The starting design is an antibody Fv directed at a largely helical surface of L-rhamnose mutarotase.

Target sequence: MNPCLHLAQFAFIYSDNFEAAGHVKSVYLSEKKQEKWMPSTSEKFVYALDLKDDPDLIAQYKAWHAPGQVPAAINASIRDAGIAALEIYLVGNRMFMILTPGPDFDADRKAAADAASEDVQKWEALMWEFQQALPFAAPGQKWVAMDRIYSLAEQI

Starting design: VH: EVQLVQSGAEVKKPGSSVKVSCKASGGSSSKDELSWVRQAPGQGLEWMGAILIIFDKTNYAQKFQGRVTITADESTSTAYMELSSLRSEDTAVYYCARAKLVLSPLAYWGQGTLVTVSS VL: NFMLTQPHSVSESPGKTVTISCTRSSGDIGLTRFQWYQQRPGSAPTTVIYENDKLASGVPDRFSGSIDSSSNSASLTISGLKTEDEADYYCQSSDYKNFQVVFGGGTKLTVL

Predicted structure:
Amino acid sequence: MNPCLHLAQFAFIYSDNFEAAGHVKSVYLSEKKQEKWMPSTSEKFVYALDLKDDPDLIAQYKAWHAPGQVPAAINASIRDAGIAALEIYLVGNRMFMILTPGPDFDADRKAAADAASEDVQKWEALMWEFQQALPFAAPGQKWVAMDRIYSLAEQI
Amino acid sequence: EVQLVQSGAEVKKPGSSVKVSCKASGGSSSKDELSWVRQAPGQGLEWMGAILIIFDKTNYAQKFQGRVTITADESTSTAYMELSSLRSEDTAVYYCARAKLVLSPLAYWGQGTLVTVSS
Amino acid sequence: NFMLTQPHSVSESPGKTVTISCTRSSGDIGLTRFQWYQQRPGSAPTTVIYENDKLASGVPDRFSGSIDSSSNSASLTISGLKTEDEADYYCQSSDYKNFQVVFGGGTKLTVL
């Protein structure tokens, strides 16, 4: 069926220590790694997925994403894919994932690597016990890509 | 359903270690969480720790941190609990108990293993 | 990081109703689920109530569970009490933040 976004078919997990540091983002890091990474790119991929609407399961899901609880192999898979930042936000039972690609990121390569990884497949199977498809998701689709419908930078 | 069968009773000397096994049969899943719970004579239930089998991820009660090691061997459907530096206060019945998911209800219990620590 | 407190013992006559309480020392009781286990002498515990108020398979419907947010407590209620209900009863909940399982101290139910 729909191959439109391989990344959207796999659950990602992420440490949720991500208060916006808004006033001087990553400029200090770019001064140390300027030629390797350009941190202020506007490119982002944004996805949505629901949790089952059960307060107990939602609390357990949040506990799994606390610092230090995500299996090291999962964090390594995300870093090895060339992802510069990955954050998951939750309101009620609805989640939004914001993925900031690095220079070497390729969504199809990430999807292929995930499909071949036993650790990622085990983690996705566990996470599916907490997650549920969006009402309009295609059969088998998990994370659904979101369209950007407004960008201030594109305004005249 | 899942059945949990534990190893037999043991008598141990203070300062030694004990390793209790818990073998699962039936429809268990690698997503299950297996807990170890002990009960000293005339006392209540005391959770010692758990392992999430799919990721070999352990969590221990603070009281037992550093003395307890919980492991699992998926190929034999067997989990183990090892308690070191045994004292007379460790005399208890040791139960394994299995939840369908992490921190979920303990739906299945083993028969218990009596460990007696005496000189 | 919380404790669950149960009465040490309760007793009641056959045919009557008994309630066993389980009070959480800190934190909102509504954020986690409660289980109740029955243990007869010489036997492993068995589940009677899970997820606050759901009966385990094979448990008579005269057993019920409830939560009271105002007292921060869970309750096990047994109506139509029978001599076979004489056992130790444990409440249990979880500390999801620290991945810990927490048991109450247990309540001995005597049926006189």
């Amino acid at each position: 069926m729909n191959p439109c976004l391989h990344l959207a078919q796999f659950a990602f997990i992420y440490s949720d220590n991500f208060e916006a540091a808004g006033h001087v983002k990553s400029v200090y890091l770019s001064e140390k790694k300027q030629e390797k990474w350009m941190p202020s790119t506007s490119e982002k991929f944004v996805y949505a997925l629901d949790l089952k609407d059960d307060p107990d399961l939602i609390a357990q899901y949040k506990a799994w994403h606390a610092p230090g609880q995500v299996p090291a192999a999962i964090n390594a898979s995300i870093r090895d894919a060339g992802i510069a930042a990955l954050e998951i936000y939750l309101v009620g039972n609805r989640m939004f994932m914001i993925l900031t690609p690095g220079p070497d990121f390729d969504a199809d390569r990430k999807a292929a690597a995930d499909a071949a990884s036993e650790d990622v497949q085990k983690w996705e199977a566990l996470m599916w016990e907490f997650q549920q498809a969006l009402p309009f998701a295609a059969p088998g689709q998990k994370w659904v890509a979101m369209d950007r419908i407004y960008s201030l930078a594109e305004q005249i | 359903e899942v059945q949990l069968v534990q190893s037999g009773a043991e008598v141990k000397k203070p300062g030694s270690s004990v390793k209790v096994s818990c073998k699962a049969s039936g429809g268990s899943s690698s997503k299950d969480e297996l807990s170890w719970v002990r009960q000293a004579p005339g006392q209540g239930l005391e959770w010692m720790g758990a392992i999430l089998i799919i990721f070999d991820k352990t969590n221990y009660a603070q009281k037992f941190q550093g003395r307890v090691t919980i492991t699992a061997d998926e190929s034999t459907s067997t989990a183990y609990m090892e308690l070191s530096s045994l004292r007379s206060e460790d005399t208890a019945v040791y139960y394994c108990a299995r939840a369908k998911l992490v921190l979920s209800p303990l739906a299945y219990w083993g028969q218990g293993t009596l460990v007696t620590v005496s000189s | 990081n919380f404790m669950l407190t149960q009465p040490h013992s309760v007793s009641e006559s056959p045919g009557k109703t008994v309630t066993i309480s389980c009070t959480r020392s800190s934190g909102d009781i509504g954020l986690t689920r409660f289980q109740w286990y029955q243990q007869r002498p010489g036997s492993a515990p068995t589940t009677v109530i899970y997820e606050n108020d759901k009966l385990a398979s094979g448990v008579p419907d005269r057993f019920s569970g409830s939560i009271d947010s105002s007292s921060n407590s869970a309750s096990l209620t047994i109506s139509g009490l029978k001599t076979e209900d004489e056992a130790d009863y444990y409440c249990q909940s979880s500390d999801y933040k620290n991945f810990q399982v927490v048991f109450g101290g247990g309540t001995k139910l005597t049926v006189l």

Numbering is sequential along each chain, not by an antibody scheme. Binder residues are labelled heavy-chain or light-chain, and unlabelled residues are the target's.

In CDR-H2, heavy-chain L52 and heavy-chain K57 lie against W64, while heavy-chain F55 meets P71, K122 and W123. Heavy-chain K31 forms a salt bridge with E129, and CDR-H3 touches W64, E129 and F130. Light-chain R33 pairs with D54, and CDR-L3 runs along the helix from D56 to W64. All structures and outcomes here come from computation, not experiment.

## Round 1

Where light-chain R33K and F99S are made, predicted affinity slips. The lysine keeps the D54 salt bridge and adds a backbone hydrogen bond with D56. The serine only grazes Q69, whereas phenylalanine covers A63, W64 and Q69. Lost aromatic packing is the likelier cost, though the replacements are not separated.

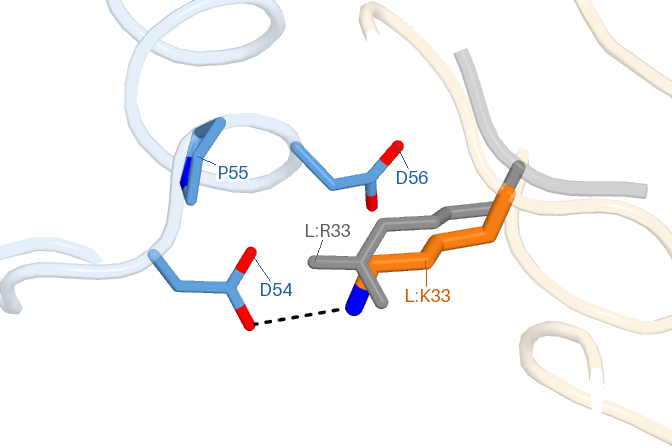
Light-chain R33K beside D54, P55 and D56, with the old side chain gray, the new one orange and target residues blue. Throughout, dashed lines are the polar contacts of just the one model drawn; some don't hold up in repeat predictions, and the text doesn't count them.

## Round 2

Given heavy-chain F55H, binding is expected to be greatly diminished. Phenylalanine nestles among P71, K122 and W123, but the histidine variant cannot be placed reliably. This patch probably prefers a nonpolar ring to a smaller, polar one.

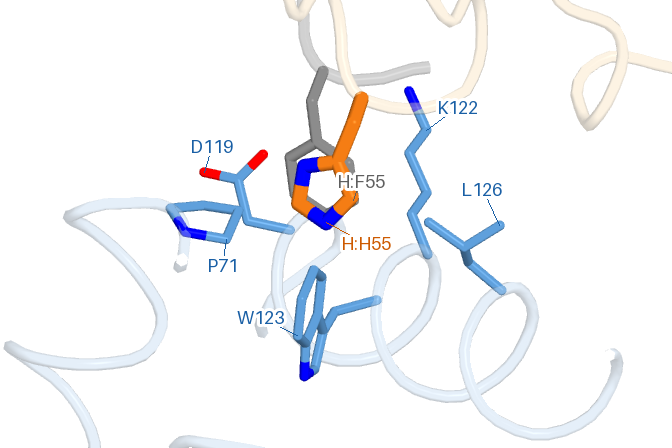
Heavy-chain F55H with P71, D119, K122, W123 and L126.

## Round 3

With heavy-chain L52F and light-chain R33N, the modelled hold on the target is stronger, and this variant becomes the incumbent, the best design so far. The larger phenylalanine keeps W64 and also reaches L126. The asparagine gives up the D54 salt bridge but gains a backbone hydrogen bond with D56, while light-chain Y96 gains a hydrogen bond to Q60. Either replacement, or both, may contribute.

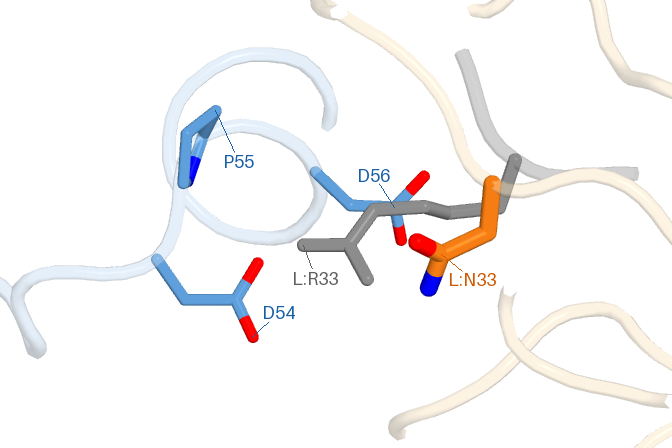
Light-chain R33N beside D54, P55 and D56.

## Round 4

For light-chain N33K, the computed call is no real difference, so asparagine stays. Lysine retains the D56 contacts and restores a salt bridge to D54, while light-chain Y96 loses its hydrogen bond to Q60. The gain and loss may cancel.

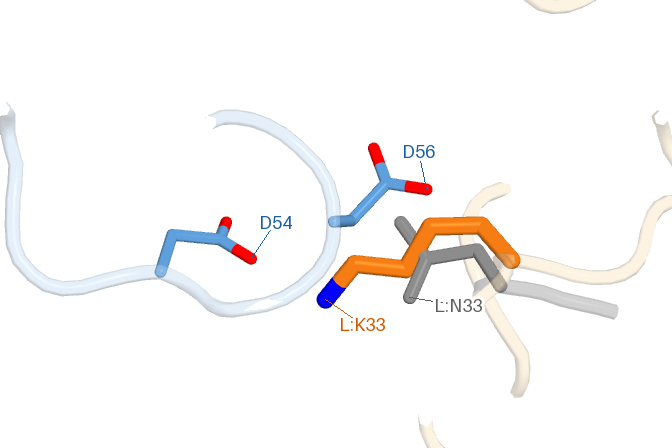
Light-chain N33K beside D54 and D56.

## Round 5

The variant with heavy-chain I54E and F55D is predicted to bind far less strongly than the incumbent. Isoleucine brushes K122 and phenylalanine sits against P71, K122 and W123, whereas the acidic pair yields no dependable binding geometry. Burying carboxylates here probably costs more than attraction to K122 can repay.

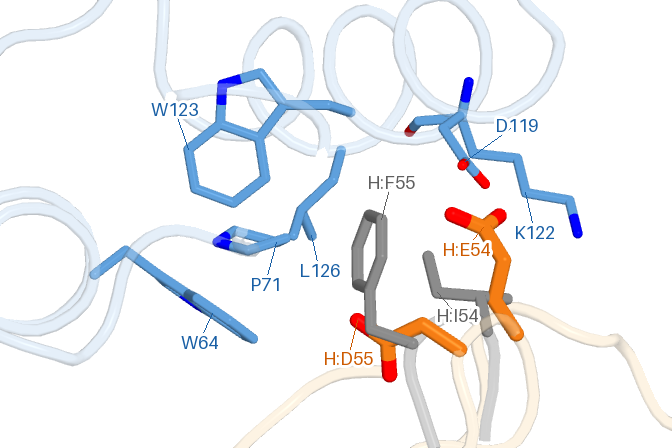
Heavy-chain I54E and F55D, laid onto the earlier design's pose, with W64, P71, D119, K122, W123 and L126.

## Round 6

Where heavy-chain K100H is made, predicted affinity climbs, and the replacement is carried forward. Neither side chain touches the target consistently, so the effect appears indirect, perhaps through the shape of CDR-H3. Heavy-chain L101 now reaches L57 and heavy-chain V102 meets D56 and Q60, although light-chain Y96 loses both its hydrogen bonds.

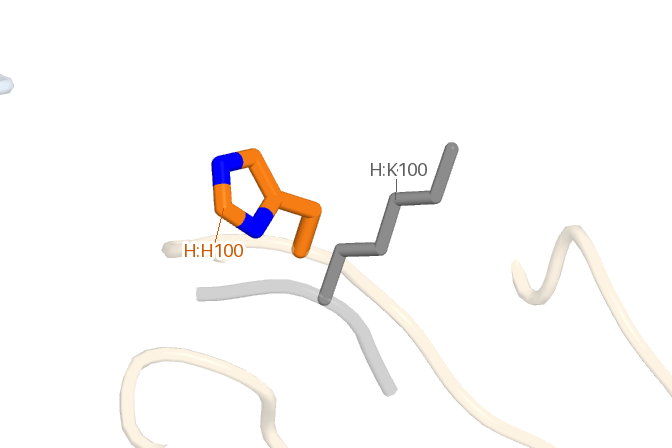
Heavy-chain K100H, with no target residue near enough to draw.

## Round 7

Given heavy-chain I54M, binding is expected to improve, and methionine joins the incumbent. Both side chains rest against K122 and L126. A backbone hydrogen bond to K122 disappears, while light-chain Y96 regains its bond to D56. Flexible, unbranched methionine may fit more closely, but the contacts alone do not explain the gain.

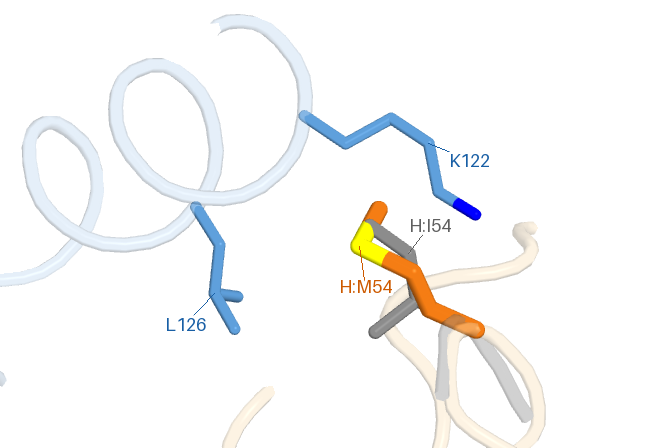
Heavy-chain I54M beside K122 and L126.

## Round 8

In the light-chain G30A variant, the modelled hold is essentially unchanged, and glycine stays. Either residue only skims P55, so the added methyl group seems to offer little. Heavy-chain F55 loses its P71 contact without evident cost.

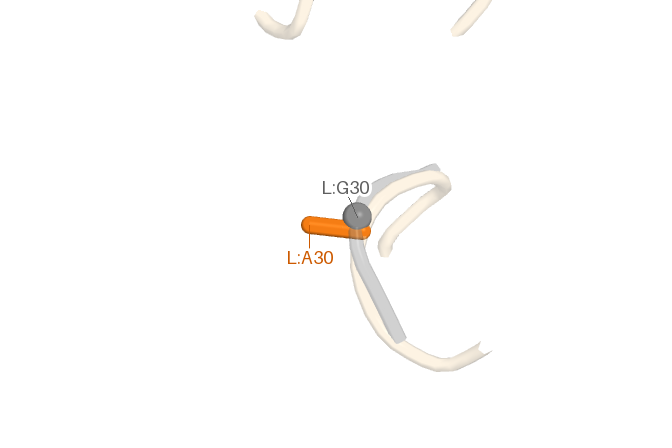
Light-chain G30A, with no target residue near enough to draw.

## Round 9

For heavy-chain K31R with S104R, the computed call is much worse. Heavy-chain R31 keeps the E129 salt bridge but lies against A125 instead of L126. Heavy-chain R104 forms a salt bridge with D56, which serine hardly reaches, and contacts Q60. Meanwhile, heavy-chain F55 loses W64 and L126, and heavy-chain L101 loses L57. The lost nonpolar packing may outweigh the new charge pair.

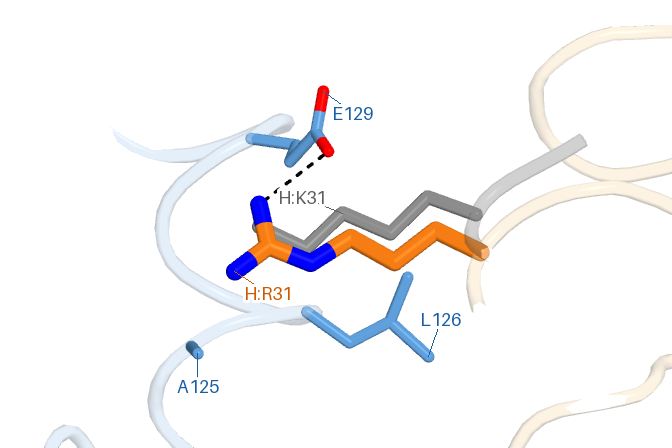
Heavy-chain K31R beside A125, L126 and E129.

## Round 10

With heavy-chain S104R alone, the binder is predicted to bind less strongly than the incumbent. Arginine again engages D56 and Q60, and heavy-chain F55 again loses W64 and L126, suggesting that the added bulk shifts the interface. The milder loss implies that heavy-chain K31R adds to the damage in round 9.

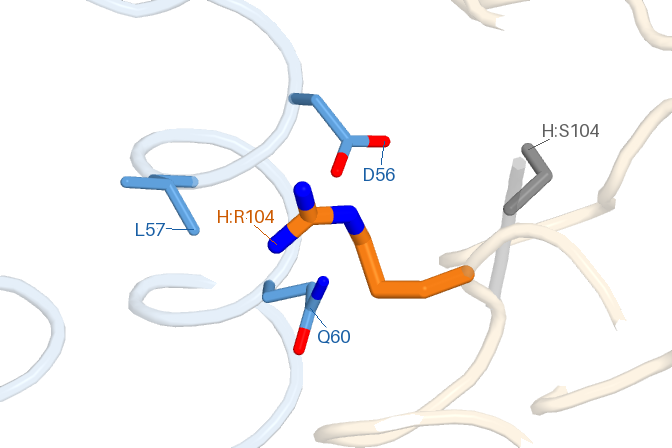
Heavy-chain S104R beside D56, L57 and Q60.

## Round 11

Where heavy-chain F52L and F55T are made, predicted affinity falls sharply. Both phenylalanines contact W64 and L126, and heavy-chain F55 also covers P71, K122 and W123. With the smaller side chains, no trustworthy placement emerges, which suggests that one or both rings anchor the binder.

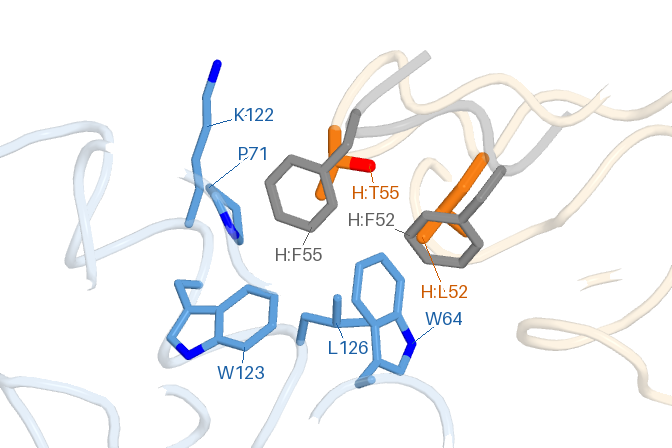
Heavy-chain F52L and F55T with W64, P71, K122, W123 and L126.

## Round 12

Given light-chain N33R, binding is expected to be diminished. Asparagine hydrogen-bonds to D54 and fits against P55 and D56. Arginine forms salt bridges with both aspartates but leaves P55, and the heavy chain loses contacts with L57, W64 and L126. Since lysine is tolerated in round 4, the bulky guanidinium group is a likelier cause than positive charge.

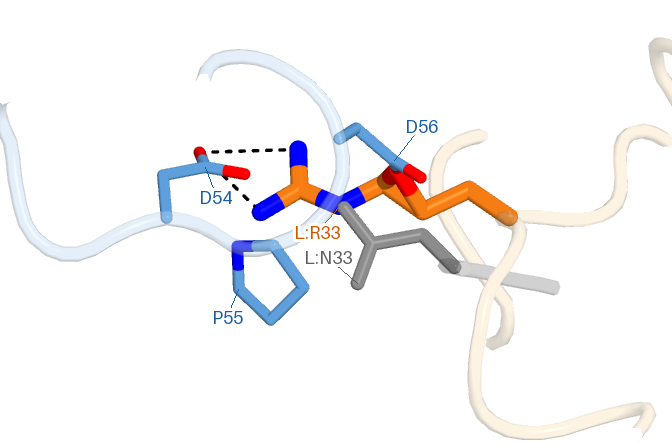
Light-chain N33R beside D54, P55 and D56.

## Round 13

In the light-chain Y96W variant, the modelled hold is much weaker. Tryptophan keeps a hydrogen bond to D56 and contact with A59 and Q60, but no longer packs against D56. Heavy-chain contacts with L57, W64 and L126 also lapse. The larger ring may fit this helix poorly, though these changes do not fully explain so large a loss.

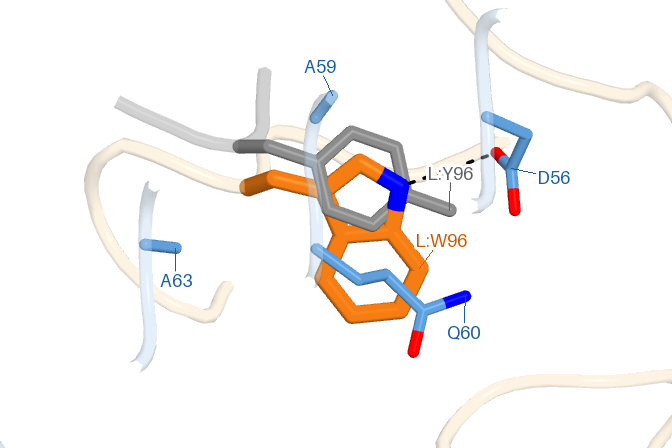
Light-chain Y96W with D56, A59, Q60 and A63.

## Round 14

For heavy-chain I53P with S104R, the computed call is much worse. Arginine again pairs with D56, while neither isoleucine nor proline makes lasting target contact. The loss exceeds that from arginine alone, so proline may distort CDR-H2, the loop that presents both phenylalanines.

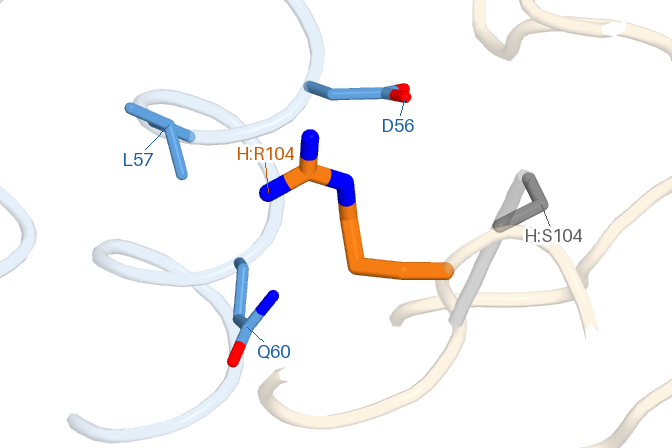
Heavy-chain S104R with D56, L57 and Q60.

## Round 15

The variant with light-chain L31M and Y96K is predicted to bind less strongly than the incumbent. Methionine loses leucine's glancing contact with P55. Lysine still meets A59 and Q60, but trades tyrosine's hydrogen bond and packing at D56 for a salt bridge, while heavy-chain F55 loses W64 and L126. A charge may be a poor substitute for the ring, although neither replacement is tested alone.

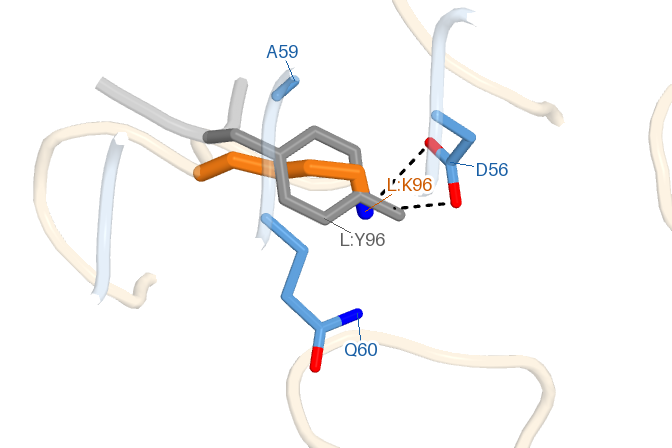
Light-chain Y96K beside D56, A59 and Q60.

## Round 16

Where heavy-chain K31D is made, predicted affinity drops steeply. Lysine lies along L126 and forms a salt bridge with E129. Aspartate loses both interactions and sets a negative charge near E129, probably turning attraction into repulsion.

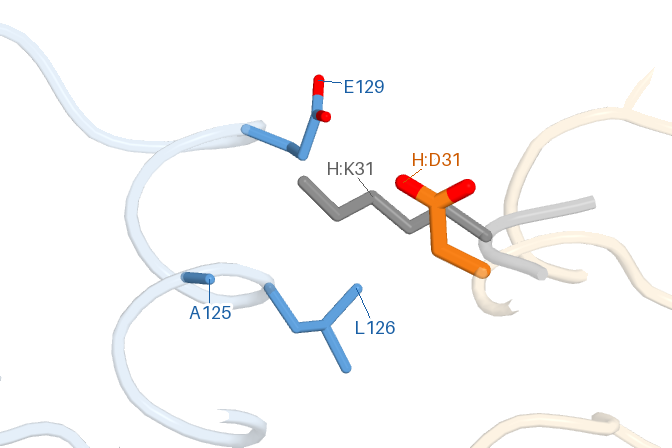
Heavy-chain K31D beside A125, L126 and E129.

## Round 17

Given heavy-chain L101F and light-chain N33L, binding is expected to be greatly diminished. The phenylalanine keeps E129 but leaves L57 for L126 and F130, and heavy-chain K31 loses its packing on L126 and E129. Light-chain L33 still touches D56 but lacks asparagine's hydrogen bonds and P55 contact. Crowding near E129 and lost polar bonds may both contribute.

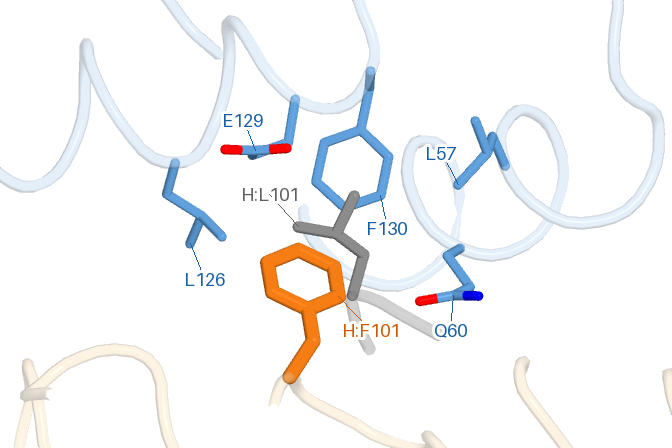
Heavy-chain L101F with L57, Q60, L126, E129 and F130.

## The resulting design

The best design is the incumbent from round 7, carrying heavy-chain L52F, I54M and K100H and light-chain R33N. Its predicted binding is far better than that of the starting design, and its interface is modelled with confidence.

Final design: VH: EVQLVQSGAEVKKPGSSVKVSCKASGGSSSKDELSWVRQAPGQGLEWMGAIFIMFDKTNYAQKFQGRVTITADESTSTAYMELSSLRSEDTAVYYCARAHLVLSPLAYWGQGTLVTVSS VL: NFMLTQPHSVSESPGKTVTISCTRSSGDIGLTNFQWYQQRPGSAPTTVIYENDKLASGVPDRFSGSIDSSSNSASLTISGLKTEDEADYYCQSSDYKNFQVVFGGGTKLTVL

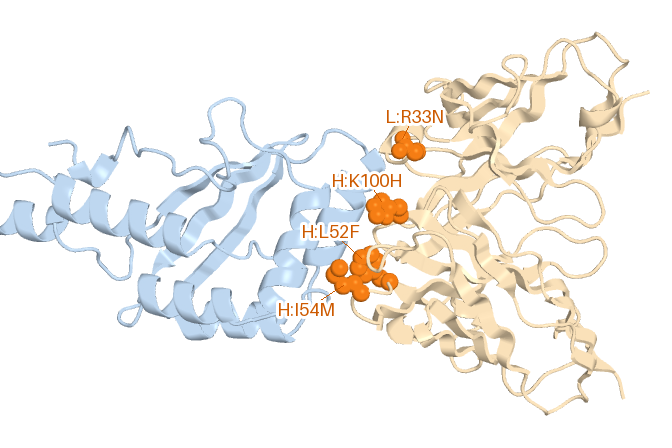
The final complex, with the target pale blue, the binder pale orange and side chains that differ from the start as orange spheres.

## What the predictions favor

The predictions favor large nonpolar side chains against W64, P71, K122, W123 and L126, namely phenylalanine at heavy-chain positions 52 and 55 and methionine at heavy-chain 54. Facing E129, they favor lysine at heavy-chain 31. Histidine at heavy-chain 100 appears to help its loop neighbors pack around L57 and Q60.

Along D54 to Q60, they favor hydrogen bonding combined with a close fit: asparagine at light-chain 33, with lysine comparable where tested, and tyrosine at light-chain 96. Light-chain F99 probably supplies useful packing on A63 and Q69.

They disfavor polar or acidic replacements at the nonpolar CDR-H2 contacts, a negative charge facing E129, tryptophan at light-chain 96 and probably proline at heavy-chain 53. Arginine at heavy-chain 104 or light-chain 33 is also disfavored: each gains salt bridges, but nonpolar packing elsewhere is lost and predicted binding weakens.